A binder for this site has to satisfy two kinds of chemistry at once. The target, a sigma-70 family RNA polymerase sigma factor from an unclassified Bradyrhizobium, presents a largely helical surface where greasy side chains lie close to charged ones. Covering the former sheds water favorably, while covering the latter is costly unless they find new polar partners.

The target sequence: MSLNPNDDRKKFATVVAPYLADAHAFARWLTHNRADAEDVVQEACIRAFRALPRFSGPNARAWLLTIVRNTAFTLLRKKRPRLWSALTN

The starting binder, a 118-residue nanobody: EVQLVESGGGLVQPGGSLRLSCTASGMISDDDIMGWYRQAPGNQRELAATIDGDDDTKYADSVKGRFTISRDKNTVYLQMNSLKPEDTAVYYCHLLEFLSDYGLRFYWGQGTQVTVSS

Predicted structure:
């Protein structure tokens, strides 16, 4: 039985969308690059949306920012090895 | 493919008002989320307001009571009243498009400058 994406879209709008500016700010802080930060936020939001049916709260902001962090580390490890080294040292 | 066209920015005195508009071209769903973000010089982009498919709105604390977001089909508006110098920023229209299943796509406008100065 497939989950209902329309119910999840409303949950996304209520739970995740209010923190998109925080996600952008955090991604920009991590990547130090506007284009990379935009890529991180878009991918993190897709991941968050797919994971949203399993999210029960209460801290949506922290949950989203964890996904952003993990997404950013994946991007930085592949595309920005000098910055990745600075973040991990 | 969607393109966002913003208008309505400009120079205004403190205490003044402006109304921004943003029209989305192309495919549109009532479920899509639209909003306005802003970026002052030397700062990071921050949320000003969002409106979802049920017309439920969210606002940053810094603009609550002064800004009103509304939507008419493909067009989102931001009514900005009681403007302050700290509202000076480039304002970007944002569209979050829901795709089939759990797909998403983000769009940003090119931005419109709002300057609040005496």
């Amino acid at each position: 039985m497939s989950l209902n994406p329309n119910d999840d879209r409303k949950k996304f709008a209520t739970v995740v969308a209010p923190y998109l500016a925080d996600a952008h700010a955090f991604a920009r802080w991590l990547t130090h690059n506007r284009a990379d930060a935009e890529d991180v936020v878009q991918e993190a939001c897709i991941r968050a949306f797919r994971a949203l049916p399993r999210f029960s709260g209460p801290n949506a902001r922290a949950w989203l920012l964890t996904i952003v962090r993990n997404t950013a580390f994946t991007l930085l490890r592949k595309k920005r090895p000098r910055l990745w080294s600075a973040l991990t040292n | 493919e969607v393109q966002l066209v913003e208008s309505g920015g400009g120079l205004v005195q403190p205490g003044g008002s402006l109304r921004l508009s943003c029209t989305a071209s192309g495919m549109i769903s009532d479920d899509d989320i639209m909003g306005w973000y802003r970026q002052a010089p030397g700062n990071q982009r921050e949320l000003a307001a969002t409106i979802d498919g049920d017309d439920d709105t969210k606002y940053a604390d810094s603009v609550k009571g002064r800004f009103t977001i509304s939507r008419d089909k493909n067009t989102v508006y931001l009514q900005m009243n009681s403007l302050k110098p700290e509202d000076t920023a480039v304002y970007y229209c944002h569209l979050l498009e829901f795709l089939s299943d759990y797909g998403l796509r983000f769009y940003w406008g090119q931005g419109t400058q709002v300057t609040v100065s005496s």

Numbering runs sequentially along each chain, with no antibody scheme applied. All structures and outcomes here were computed, and no affinity was measured.

In the starting model, the binder's CDR3 loop laid Phe98 and Leu104 against the target's Phe12 and Phe49. Aspartates in CDR1 and CDR2 formed salt bridges with the target's Arg9 and Lys10. Each design added binder mutations to the running best, initially this starting sequence.

When Leu96Phe and Asp101Ile were applied together in CDR3, predicted binding weakened sharply. Leu96 had rested against the target's Phe12, while Asp101 had no regular partner. The variant could not be placed reliably on the target. A bulkier ring may have crowded Phe12, though either mutation could have been responsible.

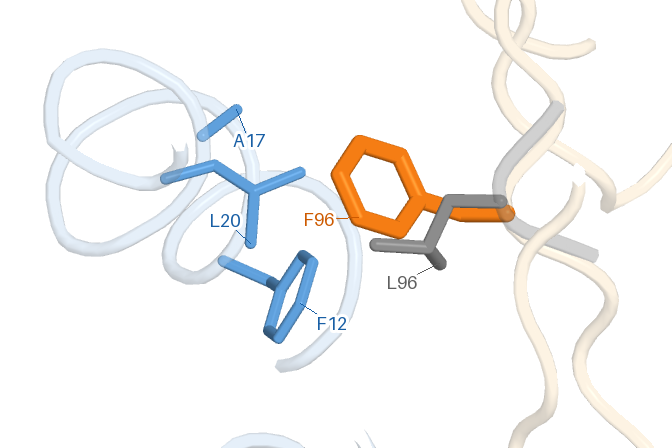
Leu96Phe beside the target's Phe12, Ala17 and Leu20, with the old side chain in gray, the new one in orange and target residues in blue. Throughout, dashed lines are the polar contacts of just the one model drawn; the text counts only contacts that most of the models share.

Arg105Pro, also in CDR3, likely made a far looser binder than the running best. Arg105 had only grazed the target's Gln42, yet no dependable complex emerged without it. Proline restricts the backbone and lacks an amide hydrogen, so it may have distorted the loop.

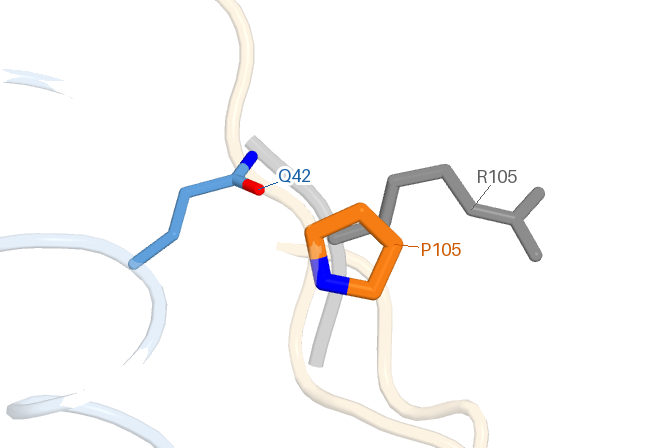
Arg105Pro near the target's Gln42.

With Lys58Phe in CDR2, affinity probably decreased. Both the lysine and the phenylalanine lay against the target's Pro18, so the contacts did not explain the loss.

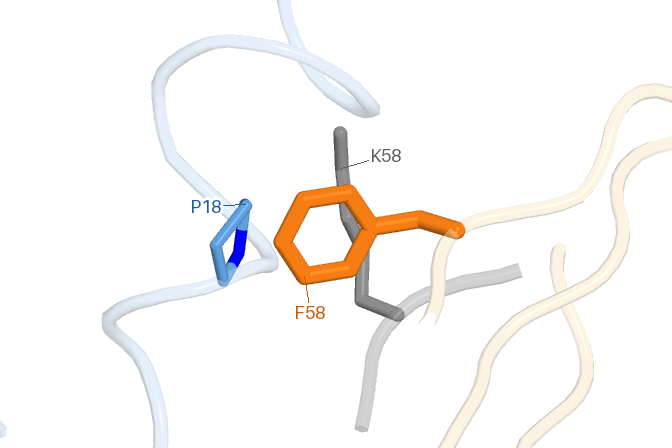
Lys58Phe near the target's Pro18.

Once Tyr102Leu was introduced in CDR3, the modelled interaction weakened greatly. The tyrosine had hydrogen-bonded to the target's Asp8 and leaned on Asp8, Phe49 and Arg50. Leucine offers neither a hydroxyl nor a flat ring, which may be why the model found no convincing fit.

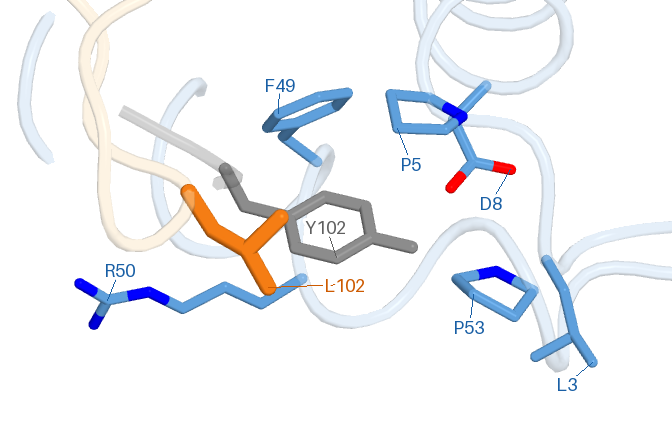
Tyr102Leu among target residues including Asp8, Phe49 and Arg50.

Asp54Glu in CDR2, combined with Leu104Arg, was predicted to make a much looser binder. Asp54 had paired with the target's Lys10, and Leu104 had nestled among Phe12, Cys45, Ile46 and Phe49. The variant had no trustworthy binding geometry. Pushing a charge into that hydrophobic patch seemed the likelier culprit, although it was not tested alone.

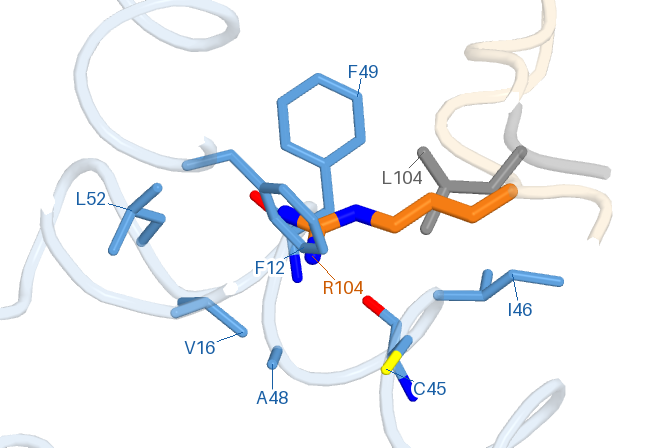
Leu104Arg laid onto the earlier design's pose, near the target's Phe12, Cys45, Ile46 and Phe49.

With Tyr102Arg, expected affinity fell. Arginine made a salt bridge to the target's Asp8 and a hydrogen bond to the backbone of Phe49. However, the ring's packing disappeared, as did a backbone hydrogen bond from binder Leu99 to the target's Arg9. The new polar contacts apparently could not cover those losses.

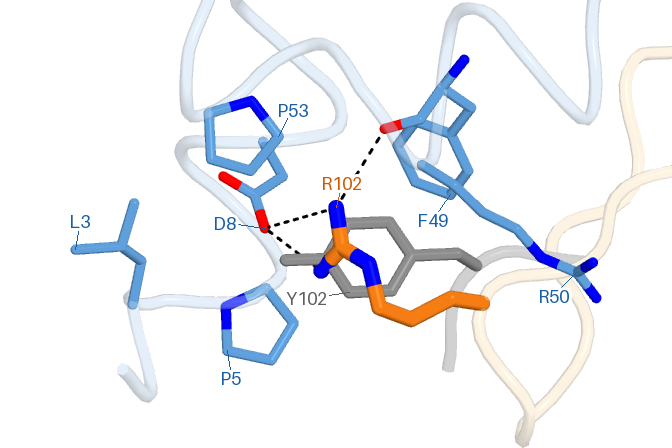
Tyr102Arg with the target's Asp8, Phe49 and Arg50 nearby.

When Asp54Ala and Asp101Thr were applied, computed binding became much weaker, and the complex could not be modelled with confidence. Asp54 had been bridging to the target's Lys10, whereas Asp101 had no lasting contact. Removing two acids may have reduced attraction to this basic stretch, but their effects could not be separated.

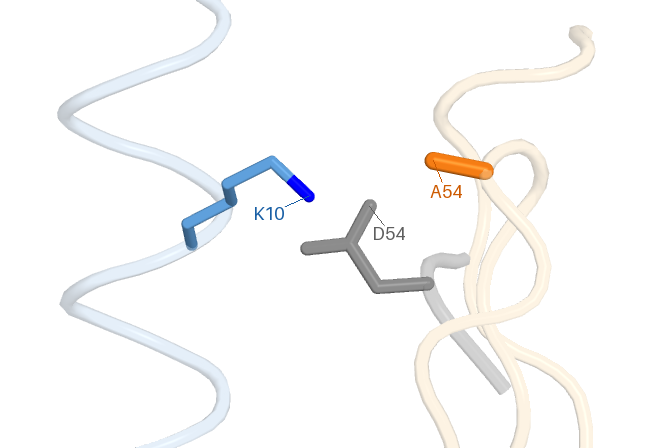
Asp54Ala near the target's Lys10.

Lys58Ile together with Phe106Leu in CDR3 likely made a tighter binder. Ile58 left the target's Pro18 and brushed Ala13, Thr14 and Ala17. Leu106 kept the phenylalanine's contact with Val41, gave up Cys45 and added a backbone hydrogen bond to Gln42. Binder His94 and Trp108 also reached the target's Leu20, and Asp31 gained packing on Arg9, suggesting that the nanobody had resettled. Both mutations entered the running best, sharing the credit.

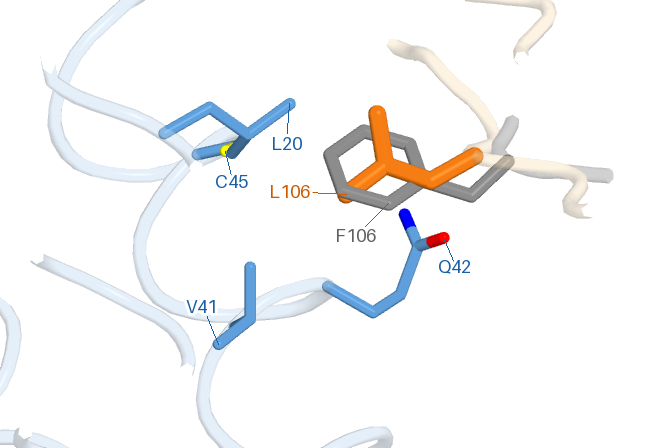
Phe106Leu beside the target's Leu20, Val41, Gln42 and Cys45.

With Asp54Pro and Leu106His, affinity probably dropped steeply. These replaced the residues contacting the target's Lys10, Val41 and Gln42, and no reliable arrangement was found. Proline could have strained CDR2, or polar histidine could have been a poor neighbor for Val41.

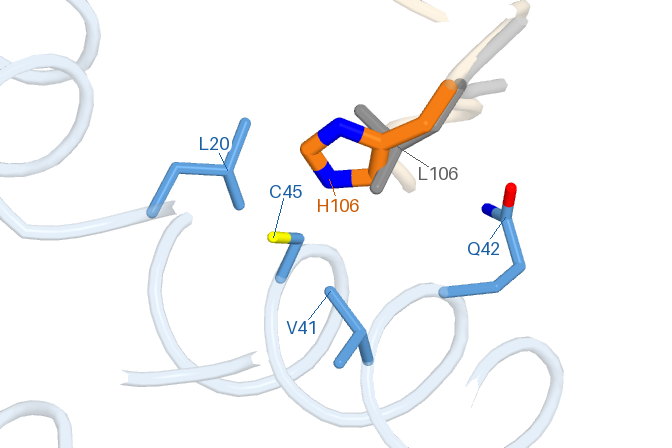
Leu106His laid onto the earlier design's pose, near the target's Leu20, Val41, Gln42 and Cys45.

When Leu99Asp was applied in CDR3, predicted binding weakened drastically, leaving the nanobody's placement uncertain. Leu99 had bonded to the target's Arg9 through its backbone, which aspartate could in principle also do. The side chain may therefore have mattered for the loop's shape.

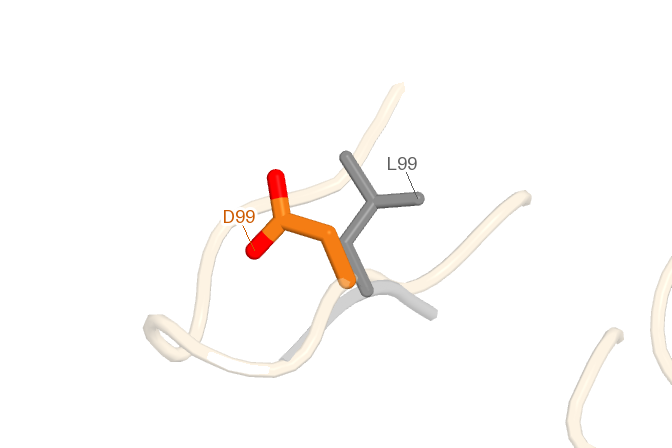
Leu99Asp, with no target residue close enough to be drawn.

Thr50Pro in CDR2 plus Tyr102Asp likely produced a far looser binder, again with no credible complex. Thr50 had only skimmed the target's Ala17, but proline could have disrupted the local fold. Asp102, meanwhile, put an acid where tyrosine had hydrogen-bonded to the target's Asp8, inviting repulsion.

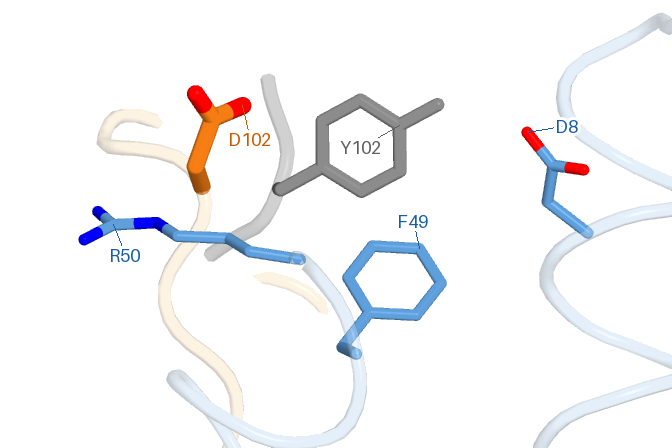
Tyr102Asp near the target's Asp8, Phe49 and Arg50.

After Asp52Thr in CDR2, affinity was expected to decrease. The salt bridge to the target's Lys10 gave way to faint contact with Lys10 and Ala13. Binder Tyr102 also lost its hydrogen bond to Asp8, and Ser100 replaced Leu99 as a backbone partner of Arg9. A short, neutral side chain was apparently a poor match for the lysine.

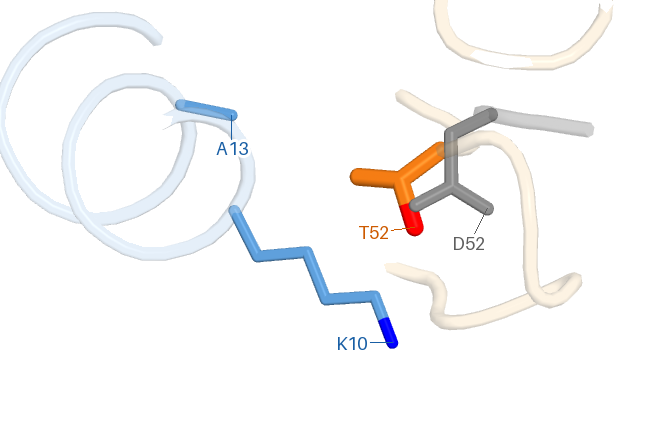
Asp52Thr beside the target's Lys10 and Ala13.

When Leu99Trp was applied, modelled binding weakened. Tryptophan found no consistent partner, and the backbone bond to the target's Arg9 vanished. Binder Asp101 picked up Arg9, while Tyr102 traded Asp8 and Phe49 for a backbone bond to Arg50, and framework Tyr37 left Ala21. As with aspartate here, the effect seemed to run through the loop's conformation.

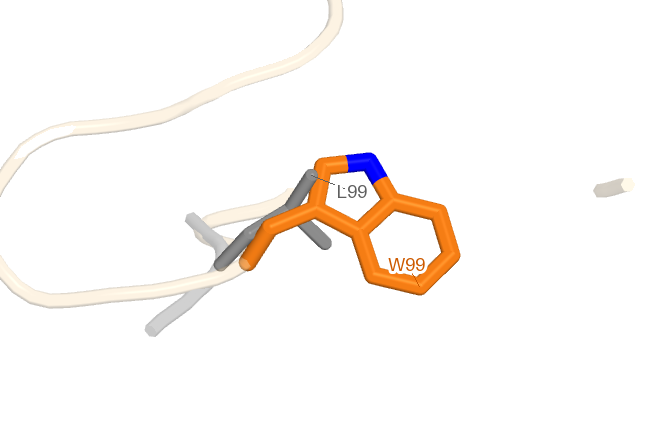
Leu99Trp, with no target residue within drawing range.

Gly103Tyr in CDR3 likely made the binder tighter than the running best. Glycine had scarcely reached the target's Phe49, whereas tyrosine lay against Ile46 and Arg50 and hydrogen-bonded to Arg50. Binder Ser100 and Asp101 now engaged Arg9 in place of Leu99, and Tyr102 exchanged Asp8 and Phe49 for a backbone bond to Arg50. A similar rearrangement had accompanied Leu99Trp, so the gain plausibly came from the new ring covering unused surface. Tyr103 was carried forward.

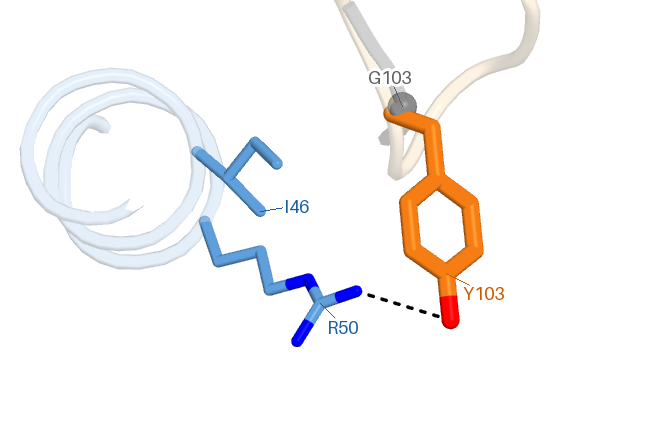
Gly103Tyr beside the target's Ile46 and Arg50.

With Asp31Leu in CDR1 and Phe98Asn in CDR3, affinity probably fell a long way. Asp31 had formed a salt bridge with the target's Arg9, and Phe98 had packed against Arg9, Phe12 and Phe49. The design surrendered both a charge pair and an aromatic contact, and either loss might explain why no firm pose appeared.

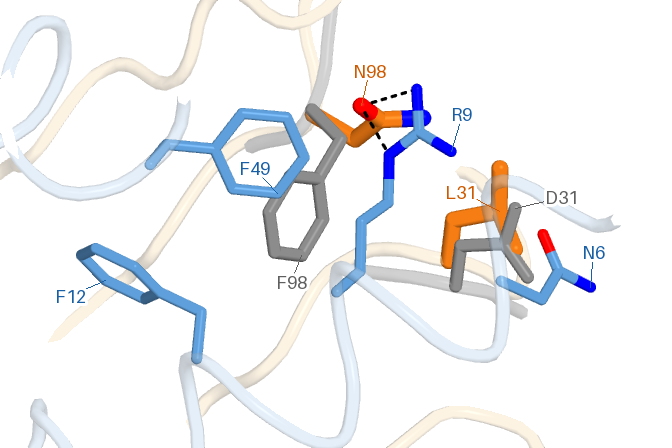
Phe98Asn and Asp31Leu near the target's Asn6, Arg9, Phe12 and Phe49.

When Asp101Tyr and Arg105Ser were applied, predicted binding weakened substantially. Asp101 had by then been touching the target's Pro5 and pairing with Arg9, but tyrosine merely grazed Phe49. Binder Ser100 lost its bond to Arg9 too, though Asp54 gained one to Asn6. Ser105 brushed Gln42 just as arginine had, so the loosened hold on Arg9 was the more visible suspect.

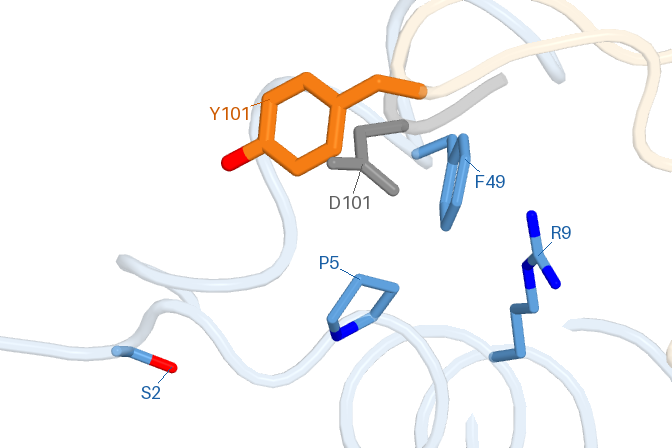
Asp101Tyr near the target's Ser2, Pro5, Arg9 and Phe49.

Glu97Tyr in CDR3 likely made a looser binder. Neither side chain held on to the target, but binder Leu104 lost contact with the target's Ile46, hinting at an indirect shift in the loop.

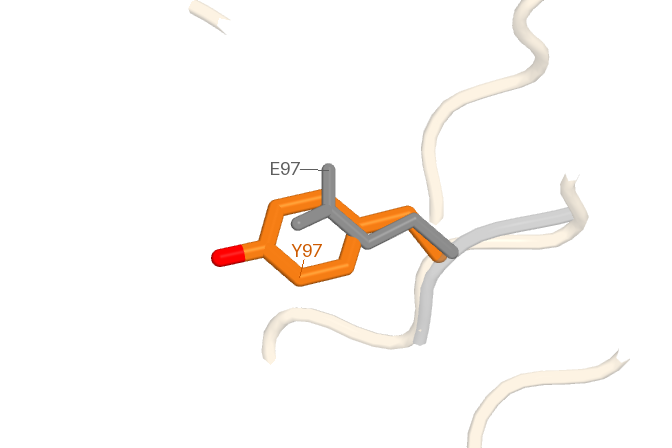
Glu97Tyr, with no target residue near enough to be shown.

With Asp54Gly and Leu96Thr, affinity probably increased. Glycine gave up the salt bridge to the target's Lys10, while threonine stayed against Phe12. Binder Ile33 gained contact with Phe12 and Leu106 packed against Gln42, although Trp108 left Leu20. Smaller residues may have allowed a closer fit, but neither was tested alone. The pair joined the running best, showing that the Asp54 salt bridge was dispensable in this setting.

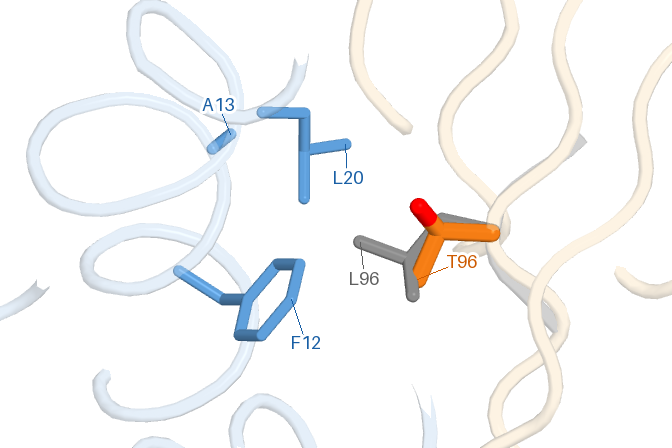
Leu96Thr beside the target's Phe12, Ala13 and Leu20.

When Tyr102Ser and Leu104Gln were applied, computed binding weakened greatly. Ser102 kept the backbone bond to the target's Arg50 and packed against it. Gln104 retained leucine's contacts and added a hydrogen bond to the backbone of Cys45. The contacts alone did not explain the decline, though burying an amide among hydrophobic residues can cost more than a hydrogen bond repays.

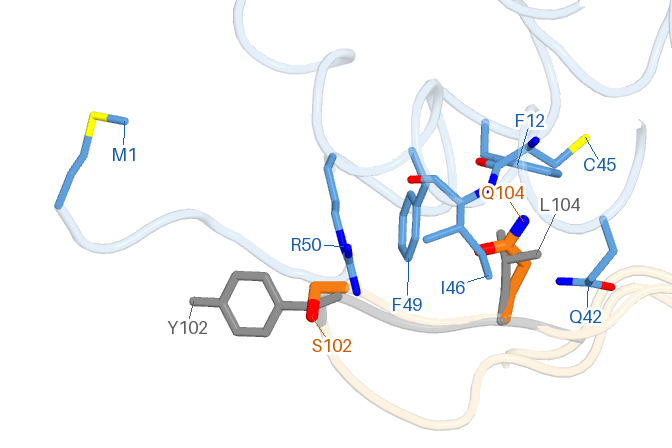
Leu104Gln and Tyr102Ser among target residues including Phe12, Cys45, Ile46, Phe49 and Arg50.

The best design overall carried Asp54Gly, Lys58Ile, Leu96Thr, Gly103Tyr and Phe106Leu. Its interface was modelled with confidence, and it was predicted to bind far better than the starting nanobody.

Its sequence: EVQLVESGGGLVQPGGSLRLSCTASGMISDDDIMGWYRQAPGNQRELAATIDGGDDTIYADSVKGRFTISRDKNTVYLQMNSLKPEDTAVYYCHLTEFLSDYYLRLYWGQGTQVTVSS

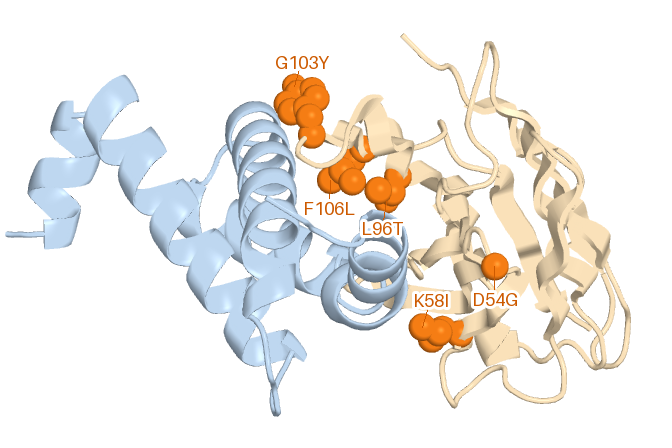
The final complex, with the target in pale blue, the binder in pale orange and the side chains that differ from the start as orange spheres.

For this target, the predictions favor nonpolar cover over the patch formed by Phe12, Cys45, Ile46 and Phe49, supplied by the binder's Phe98 and Leu104 and extended by a tyrosine at 103. They favor acids at binder positions 31 and 101 facing the target's Arg9, and at 52 and 56 facing Lys10, with the clearest evidence at 52. Tyrosine was preferred to every alternative tried at 102. Leucine at 106, against the target's Val41 and Gln42, did well alongside isoleucine at 58, as did threonine at 96 alongside glycine at 54.

The predictions argue against polar or charged replacements at binder positions 98 and 104, though those were only tested in pairs, and against prolines in these loops. Extra bulk at 58, 97 or 99 was also unfavorable. Residues such as Glu97, Leu99 and Arg105 are best treated cautiously, since side chains that hardly meet the target may still shape the loop that does.